The target is the bacterial excinuclease ABC subunit C, or a domain of it: MFYVYILLCSDGHLYAGFTEDLRSRLAKHEQGEIRSTKTRLPVKLVFFEGYINKYDALRREKYFKTSKGKTSLRTMLIETLG

The starting nanobody, numbered sequentially along its chain, is: QVQLVESGGGLVQAGGSLRLSCAASGRTFSIDIMGWFRQAPGKEREFVAAINLSGGRTYYADSVKGRFTISRDNAKNTVYLQMNSLKPEDTAVYYCAASDKDRLSIFGGIYSYWGQGTQVTVSS

Folding the sequences together gives this model.
């Protein structure tokens, strides 16, 4: 299973990532081992998707990194993000 | 709903120390992270420190690492910021913030509740 996940950072940034092991990857974020989120800790997982095909997941991660993708996430997560 | 009240601010000479307190009241059961931010006049609010209440893990901005310590008294729903070796650039209004695991705010990041702030002034 291939995961695309979204973190809400301390500063309001939505970080999009890809992993095959979601629990392990989230632990690395929390421990400050991931450079792109280290300065934005603490973070919270707000959303993830699982795909059987790696390239479907990678395409989705790329989308969530765009301005349109971020806008879609705000609509999808309207209750979560308030 | 949660209310946060800061205390302990004041005027202190450079090199001195202050201890800030933030007491949380109301529906505090779902609060999982508490932290401190500061804002100097004409500047954007910046992160200072945070503590994860379940594991006690602490987070610090690079500018305060080694000088400031965040801690919690679980029985009192209170967090503290011990500020040592204060510098004039630490002068700001300090805000307590709390994250609710059941309710988030994208405009405040992970933090859903904010205090009114306490002034810290460091004179040279």
């Amino acid at each position: 299973m291939f995961y695309v996940y979204i973190l809400l950072c301390s500063d309001g940034h939505l970080y999009a990532g890809f992993t095959e092991d979601l629990r392990s990857r989230l632990a690395k974020h929390e421990q400050g081992e991931i450079r792109s989120t280290k300065t934005r800790l603490p973070v919270k997982l707000v959303f993830f998707e699982g795909y059987i095909n790696k390239y479907d997941a990678l395409r989705r991660e790329k989308y969530f990194k765009t301005s349109k993708g971020k806008t879609s996430l705000r609509t999808m997560l309207i209750e979560t993000l308030g | 709903q949660v209310q946060l009240v800061e205390s302990g601010g004041g005027l202190v000479q450079a090199g001195g120390s202050l201890r800030l307190s933030c007491a949380a009241s109301g529906r505090t059961f779902s609060i999982d992270i508490m932290g401190w931010f500061r804002q100097a006049p004409g500047k954007e609010r910046e992160f200072v420190a945070a503590i994860n209440l379940s594991g006690g893990r602490t987070y610090y901005a690079d500018s305060v690492k080694g000088r400031f310590t965040i801690s919690r008294d679980n029985a009192k729903n209170t967090v503290y910021l011990q500020m040592n070796s204060l510098k004039p650039e630490d002068t700001a209004v300090y805000y307590c913030a709390a994250s609710d695991k059941d309710r988030l705010s994208i405009f405040g990041g992970i933090y859903s509740y904010w205090g009114q702030g306490t002034q810290v002034t460091v004179s040279s």

All structures and binding effects described here come from computation rather than measurement.

With the starting design as the reference, what does L104F + S105A + Y111N do in the binder's CDR3?

Result: The modelled interaction gets much weaker. In the reference, Leu104 rests against the target's Leu8, Lys44 and Thr80, Ser105 grazes its Leu8 and Leu81, and Tyr111 meets its Ser10. The candidate cannot be placed reliably, so its contacts are unknown and no single edit can be blamed.

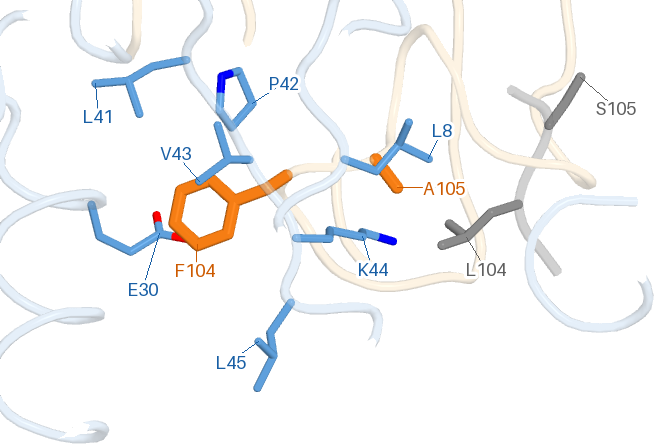
L104F and S105A on the reference pose near the target's Leu8 and Lys44, with old side chains gray, new ones orange and target residues blue. Only one of the repeated predictions is pictured each time, with dashes for its possible hydrogen bonds; some don't hold up in repeat predictions, and the text doesn't count them.

How does L104P + I106T + Y111F compare with the reference?

Result: This candidate is predicted to bind more weakly, and its position is uncertain. The binder's Leu104 and Ile106 make backbone hydrogen bonds with the target's Thr80 and Leu81, respectively, and Ile106 also nestles against the target's Leu14, Arg74 and Leu81. Proline lacks a backbone NH and threonine is more polar than isoleucine, so either could disturb this stretch.

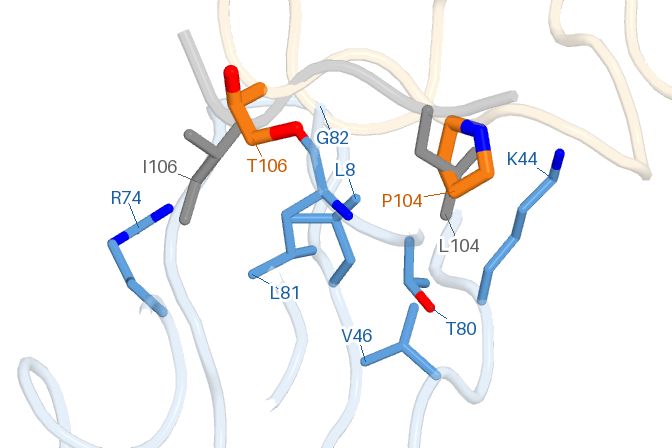
L104P and I106T beside the target's Leu8, Thr80 and Leu81.

What happens with R57Y + L104Y + Y111F?

Result: The modelled interaction weakens, and no dependable pose emerges. Arg57, in CDR2, hydrogen-bonds to the backbone of the target's Glu30 and lies against its Gln31. Tyrosine may not reproduce that reach, and a ring may crowd binder position 104, but these effects are not separated.

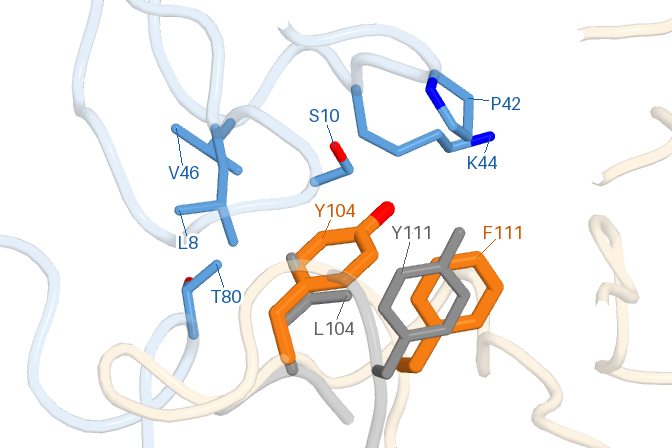
L104Y and Y111F with the target's Leu8, Ser10 and Lys44.

What is the effect of Y59I + K101E?

Result: Predicted binding is weaker. Tyr59, in CDR2, covers the target's Leu41 and Pro42, while Lys101, in CDR3, only brushes its Lys44. Aromatic rings stack well on proline, so losing the ring is a plausible cause, though the candidate's placement is too doubtful to show it.

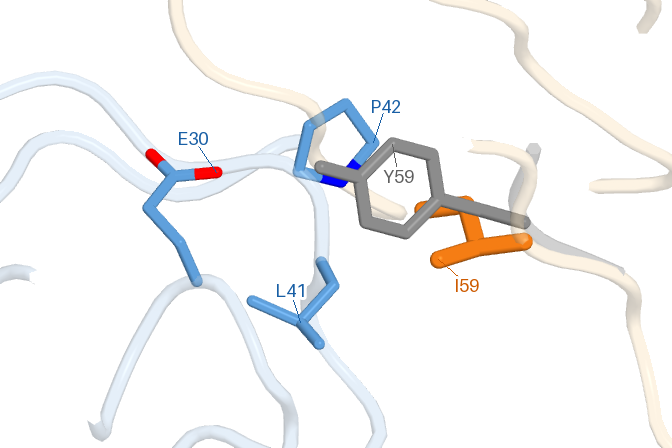
Y59I on the reference pose, near the target's Leu41 and Pro42.

How does I33L + S99G fare?

Result: The candidate is expected to bind more weakly, with no trustworthy pose. Ile33, in CDR1, touches the target's Pro42, and Ser99, in CDR3, hydrogen-bonds to its Lys44. Leucine branches differently and glycine has no hydroxyl to offer, so both contacts may suffer.

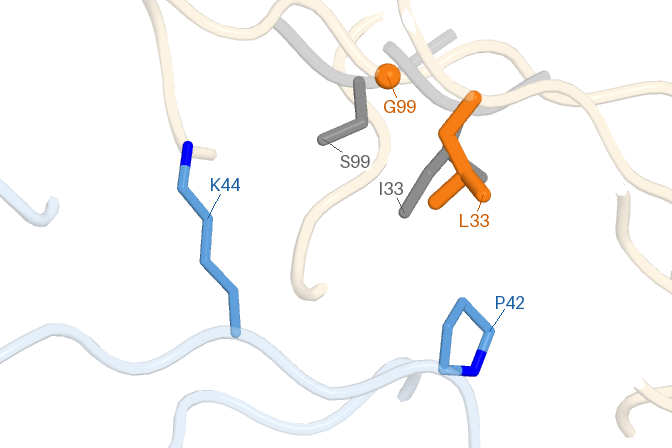
I33L and S99G next to the target's Pro42 and Lys44.

What follows from D32W + D100Y + S105I?

Result: The modelled interaction gets far weaker. Asp32, in CDR1, forms a salt bridge with the target's Lys44, whereas the binder's Asp100 and Ser105 make only glancing contacts. The new arrangement is unresolved, but replacing acidic residues near a lysine with bulky rings probably sacrifices electrostatic attraction.

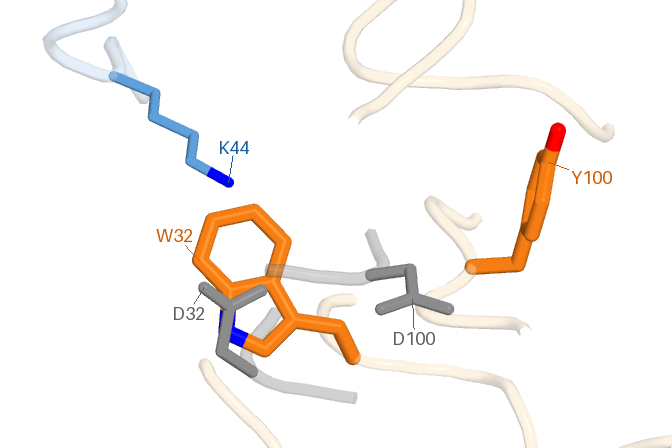
D32W and D100Y with the target's Lys44.

Where does L104A + I110L leave the binder?

Result: It is predicted to bind more weakly and cannot be positioned with confidence. The CDR3 residues Leu104 and Ile110 both lean on the target's Leu8 and Lys44, and Ile110 also reaches its Pro42. Shortening one and reshaping the other may loosen this shared nonpolar contact.

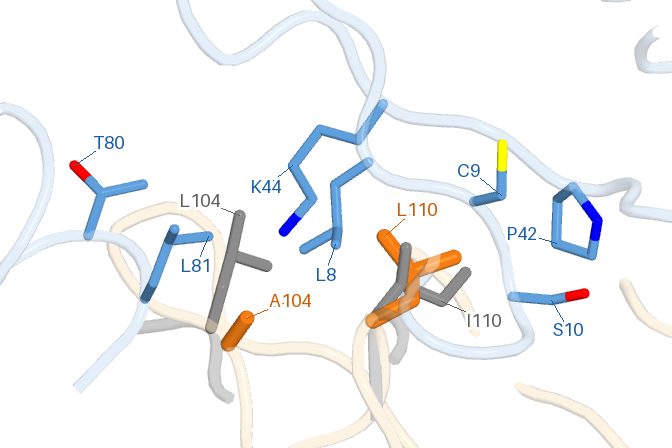
L104A and I110L near the target's Leu8, Pro42 and Lys44.

What does L104P do alone?

Result: The modelled interaction gets weaker, and the pose is unreliable. In this reference, proline may cost the backbone hydrogen bond that the binder's Leu104 makes with the target's Thr80, or bend the loop unfavorably.

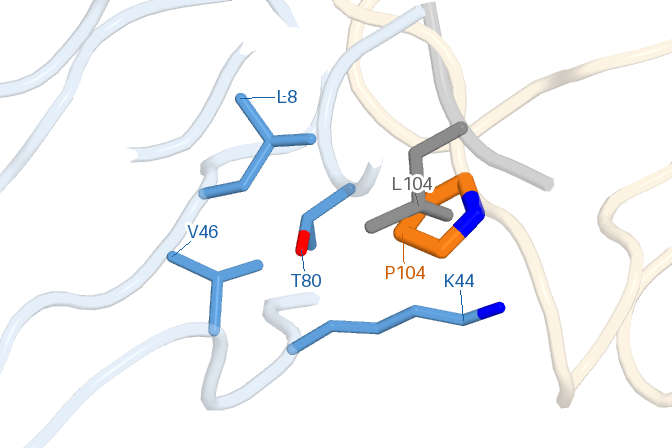
L104P beside the target's Leu8, Lys44 and Thr80.

How does the binder respond to S99H + L104I + Y111W?

Result: Weaker binding is predicted, without a settled pose. Histidine is much larger than the Ser99 that bonds to the target's Lys44, isoleucine changes the shape facing its Leu8, and tryptophan adds bulk by its Ser10. Any of these could spoil the fit.

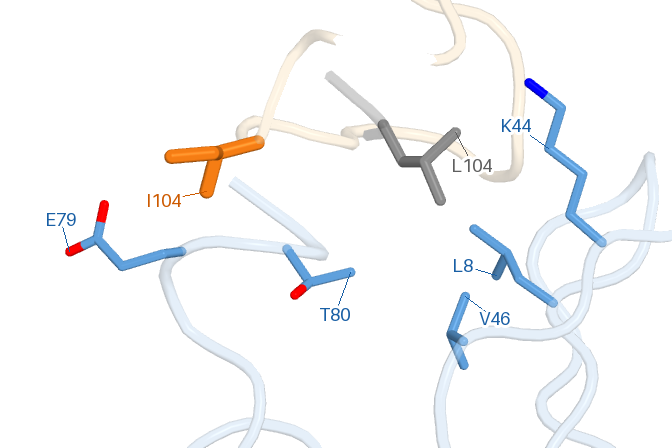
L104I on the reference pose, near the target's Leu8, Lys44 and Thr80.

What about the single edit I106R?

Result: The modelled interaction becomes much weaker. The binder's Ile106 sits against the target's Leu14, Leu81 and Arg74. A long, positive side chain probably suits neither the leucines nor the like-charged arginine, although the candidate yields no credible pose to confirm this.

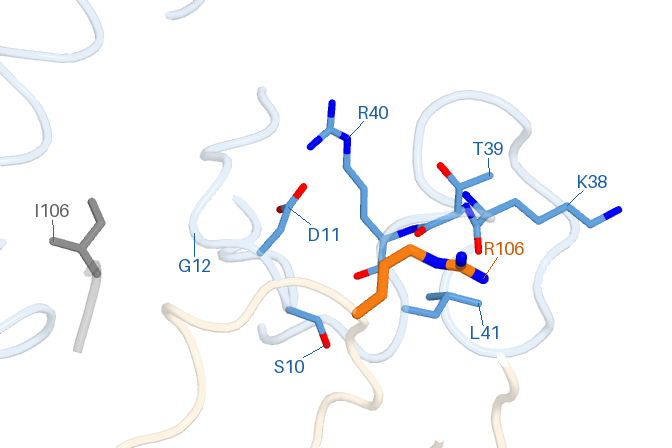
I106R on the reference pose, with the target's Ser10, Asp11 and Arg40.

What does D32A change?

Result: This candidate is predicted to bind more weakly. Its placement is uncertain, but alanine cannot form Asp32's salt bridge with the target's Lys44. With no other edit present, the loss suggests that the negative charge matters.

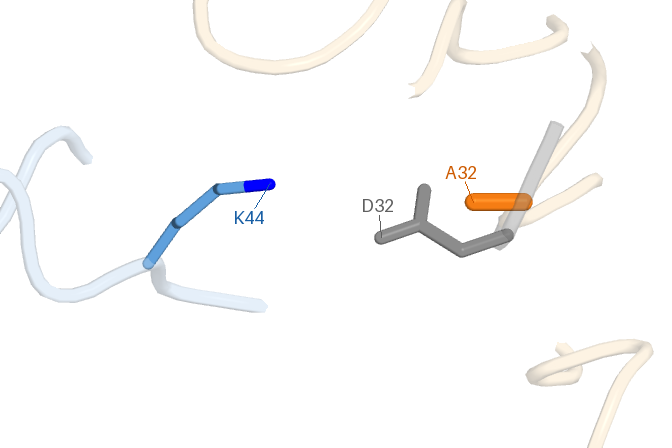
D32A with the target's Lys44.

And how does D32W perform by itself?

Result: Predicted binding weakens sharply, again with no reliable pose. Tryptophan also forfeits the salt bridge to the target's Lys44, and its bulk may explain why it does worse than alanine. This edit alone could account for the large loss with D32W + D100Y + S105I.

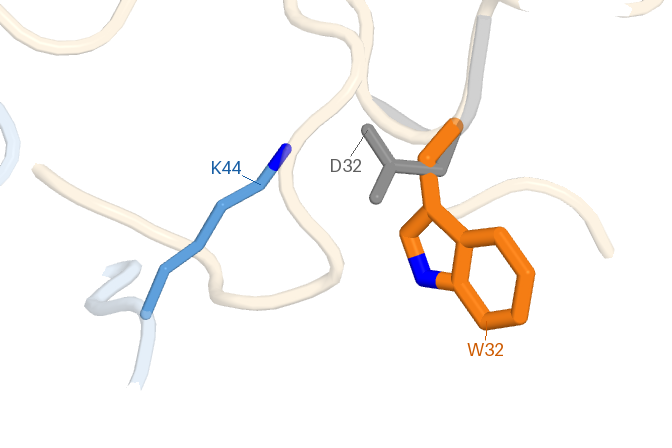
D32W on the reference pose, with the target's Lys44.

What comes of D102H, in CDR3?

Result: The modelled interaction gets stronger, and this candidate becomes the reference. Asp102 has no stable target contact, and His102 only skims the target's Glu79 and Thr80. The larger changes lie elsewhere: the binder's Arg103 gains a salt bridge with the target's Glu79, Ile33 now touches its Lys44, and Asp100 makes a backbone hydrogen bond with that lysine, while Tyr111 leaves the target's Ser10. Removing a negative charge near Glu79 may let the loop settle closer.

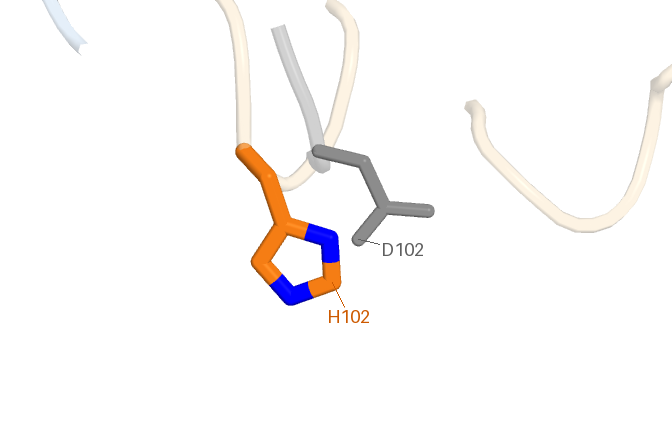
D102H, with no target residue close enough to be drawn.

How does S54N + F107L compare with this reference?

Result: It is predicted to bind more tightly, and both edits carry forward into a new reference. Neither binder position 54, in CDR2, nor 107, in CDR3, holds a steady target contact before or after. The contacts do not explain the gain.

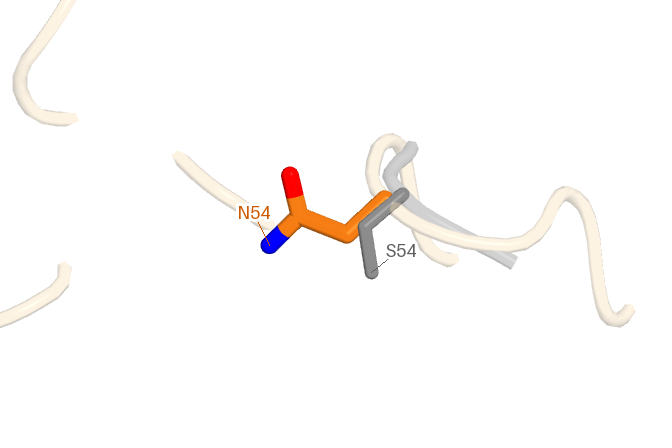
S54N, with no target residue near enough to appear.

What is the outcome of D100T?

Result: The modelled interaction gets weaker. Thr100 keeps the backbone hydrogen bond that Asp100 makes with the target's Lys44, but the binder's Leu104 loses touch with the target's Thr80. The aspartate side chain may help by shaping CDR3 or by placing negative charge near the lysine.

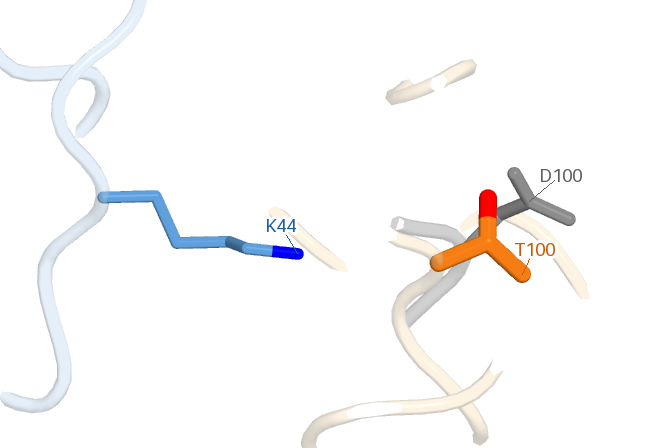
D100T beside the target's Lys44.

What does F29D + L104P + I106V do?

Result: Tighter binding is predicted, and the candidate becomes the reference with all three edits. Position 29, in CDR1, has no lasting target contact either way. Pro104 keeps leucine's contacts with the target's Leu8, Lys44 and Thr80 but not its backbone hydrogen bond. Val106 gives up the target's Gly12, Leu14 and Arg74, which Ile106 touches in the preceding reference. Meanwhile, the binder's Arg103 settles against the target's Glu79 and Ser105 against its Leu81, while Ile110 withdraws from its Pro42 and Lys44.

The loop seems to reseat itself, and no one edit can take the credit. Since L104P alone weakens predicted binding in the starting design, proline's effect probably depends on the surrounding sequence.

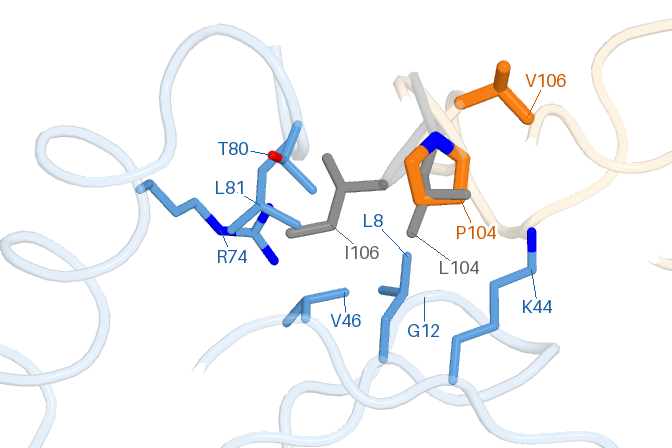
L104P and I106V near the target's Leu8, Lys44, Arg74 and Thr80.

How does Y59W + S105G + G109P turn out?

Result: The modelled interaction gets much weaker. Trp59 still covers the target's Leu41 and Pro42 and adds a hydrogen bond to the backbone of its Glu30. The binder's Phe47 and Ile110 also gain contacts, with the target's Pro42 and Cys9 respectively. However, Gly105 only grazes the target's Leu81, where serine sits snugly, and Arg103 no longer lies against its Glu79. Pro109, like glycine, stays at the fringe of the target's Ser10, Asp11 and Gly12. Loosening CDR3 may outweigh the added contacts.

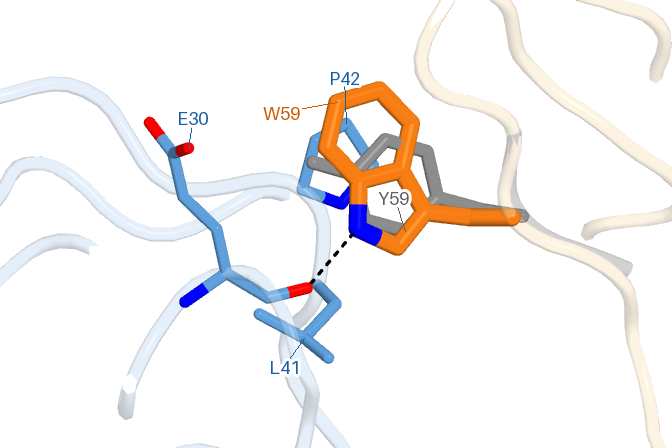
Y59W with the target's Glu30, Leu41 and Pro42.

What happens under I33L + S105T + G109S?

Result: The candidate is predicted to bind far more weakly, and its pose is in doubt. In the reference, Ile33 touches the target's Pro42 and Lys44, Ser105 rests on its Leu81, and Gly109 skirts its loop around Asp11. These modest changes in shape may crowd a close fit, but their individual effects are unknown.

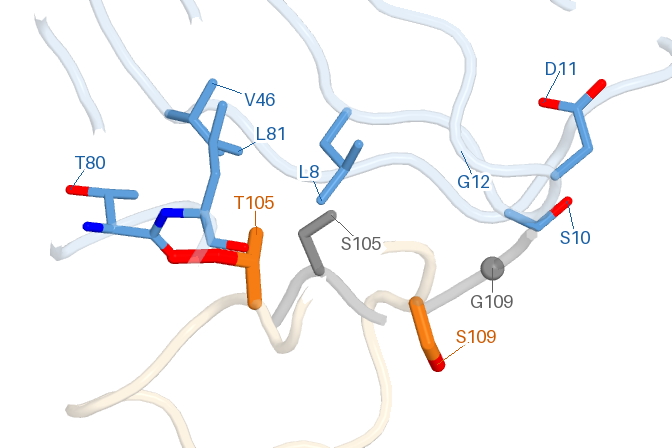
S105T and G109S near the target's Ser10, Asp11 and Leu81.

What is the effect of Y59H + D100N + P104I?

Result: The modelled interaction weakens greatly, leaving no convincing pose. Histidine offers the target's Leu41 and Pro42 a smaller, more polar ring, asparagine removes a charge near its Lys44, and isoleucine replaces the rigid proline facing its Leu8 and Thr80. Each could contribute.

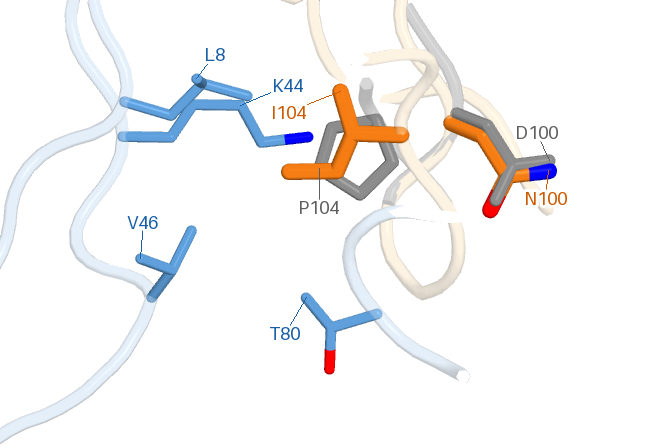
P104I and D100N beside the target's Leu8, Lys44 and Thr80.

The best design overall carries F29D + S54N + D102H + L104P + I106V + F107L. It is predicted to bind much more tightly than the starting nanobody, and its modelled interface is moderately confident.

Its sequence is: QVQLVESGGGLVQAGGSLRLSCAASGRTDSIDIMGWFRQAPGKEREFVAAINLNGGRTYYADSVKGRFTISRDNAKNTVYLQMNSLKPEDTAVYYCAASDKHRPSVLGGIYSYWGQGTQVTVSS

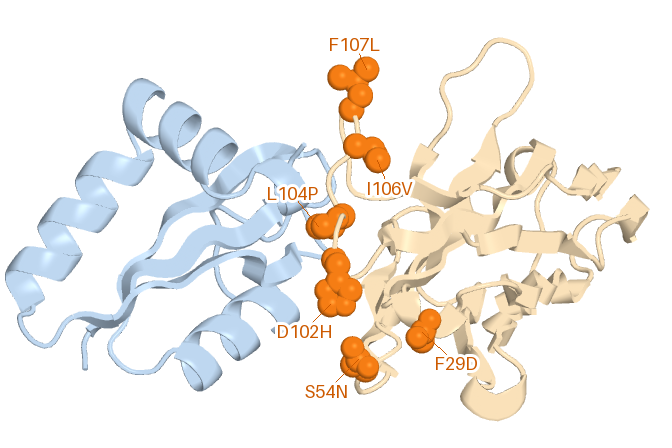
The whole final complex, with the target pale blue, the binder pale orange and side chains that differ from the start as orange spheres.

The predictions favor a binder that surrounds the target's Lys44: an acidic side chain at binder position 32 for the salt bridge, a small hydroxyl at 99, and aspartate at 100, which bonds through its backbone. The target's Leu41 and Pro42 favor nonpolar cover, with Tyr59 over both and Ile33 and Ala50 against the proline. The binder's Arg57 lies along the target's Glu30 and Gln31.

In CDR3, the predictions favor arginine at 103 opposite the target's Glu79, with histidine rather than aspartate at 102. A nonpolar residue at 104 meets the target's Leu8, Lys44 and Thr80, proline being favored only in the edited background. Small Ser105 rests on the target's Leu81, and Ile110 on its Leu8 and Ser10.

The clearest things to avoid, each predicted to weaken binding as a single edit, are alanine or especially tryptophan at binder position 32, threonine at 100 and arginine at 106. Candidates that replace Ile33, Tyr59, Ser99 or Ser105, or put a ring-bearing aromatic side chain at 104, also fare worse, though always with other edits present, so those cautions are less certain.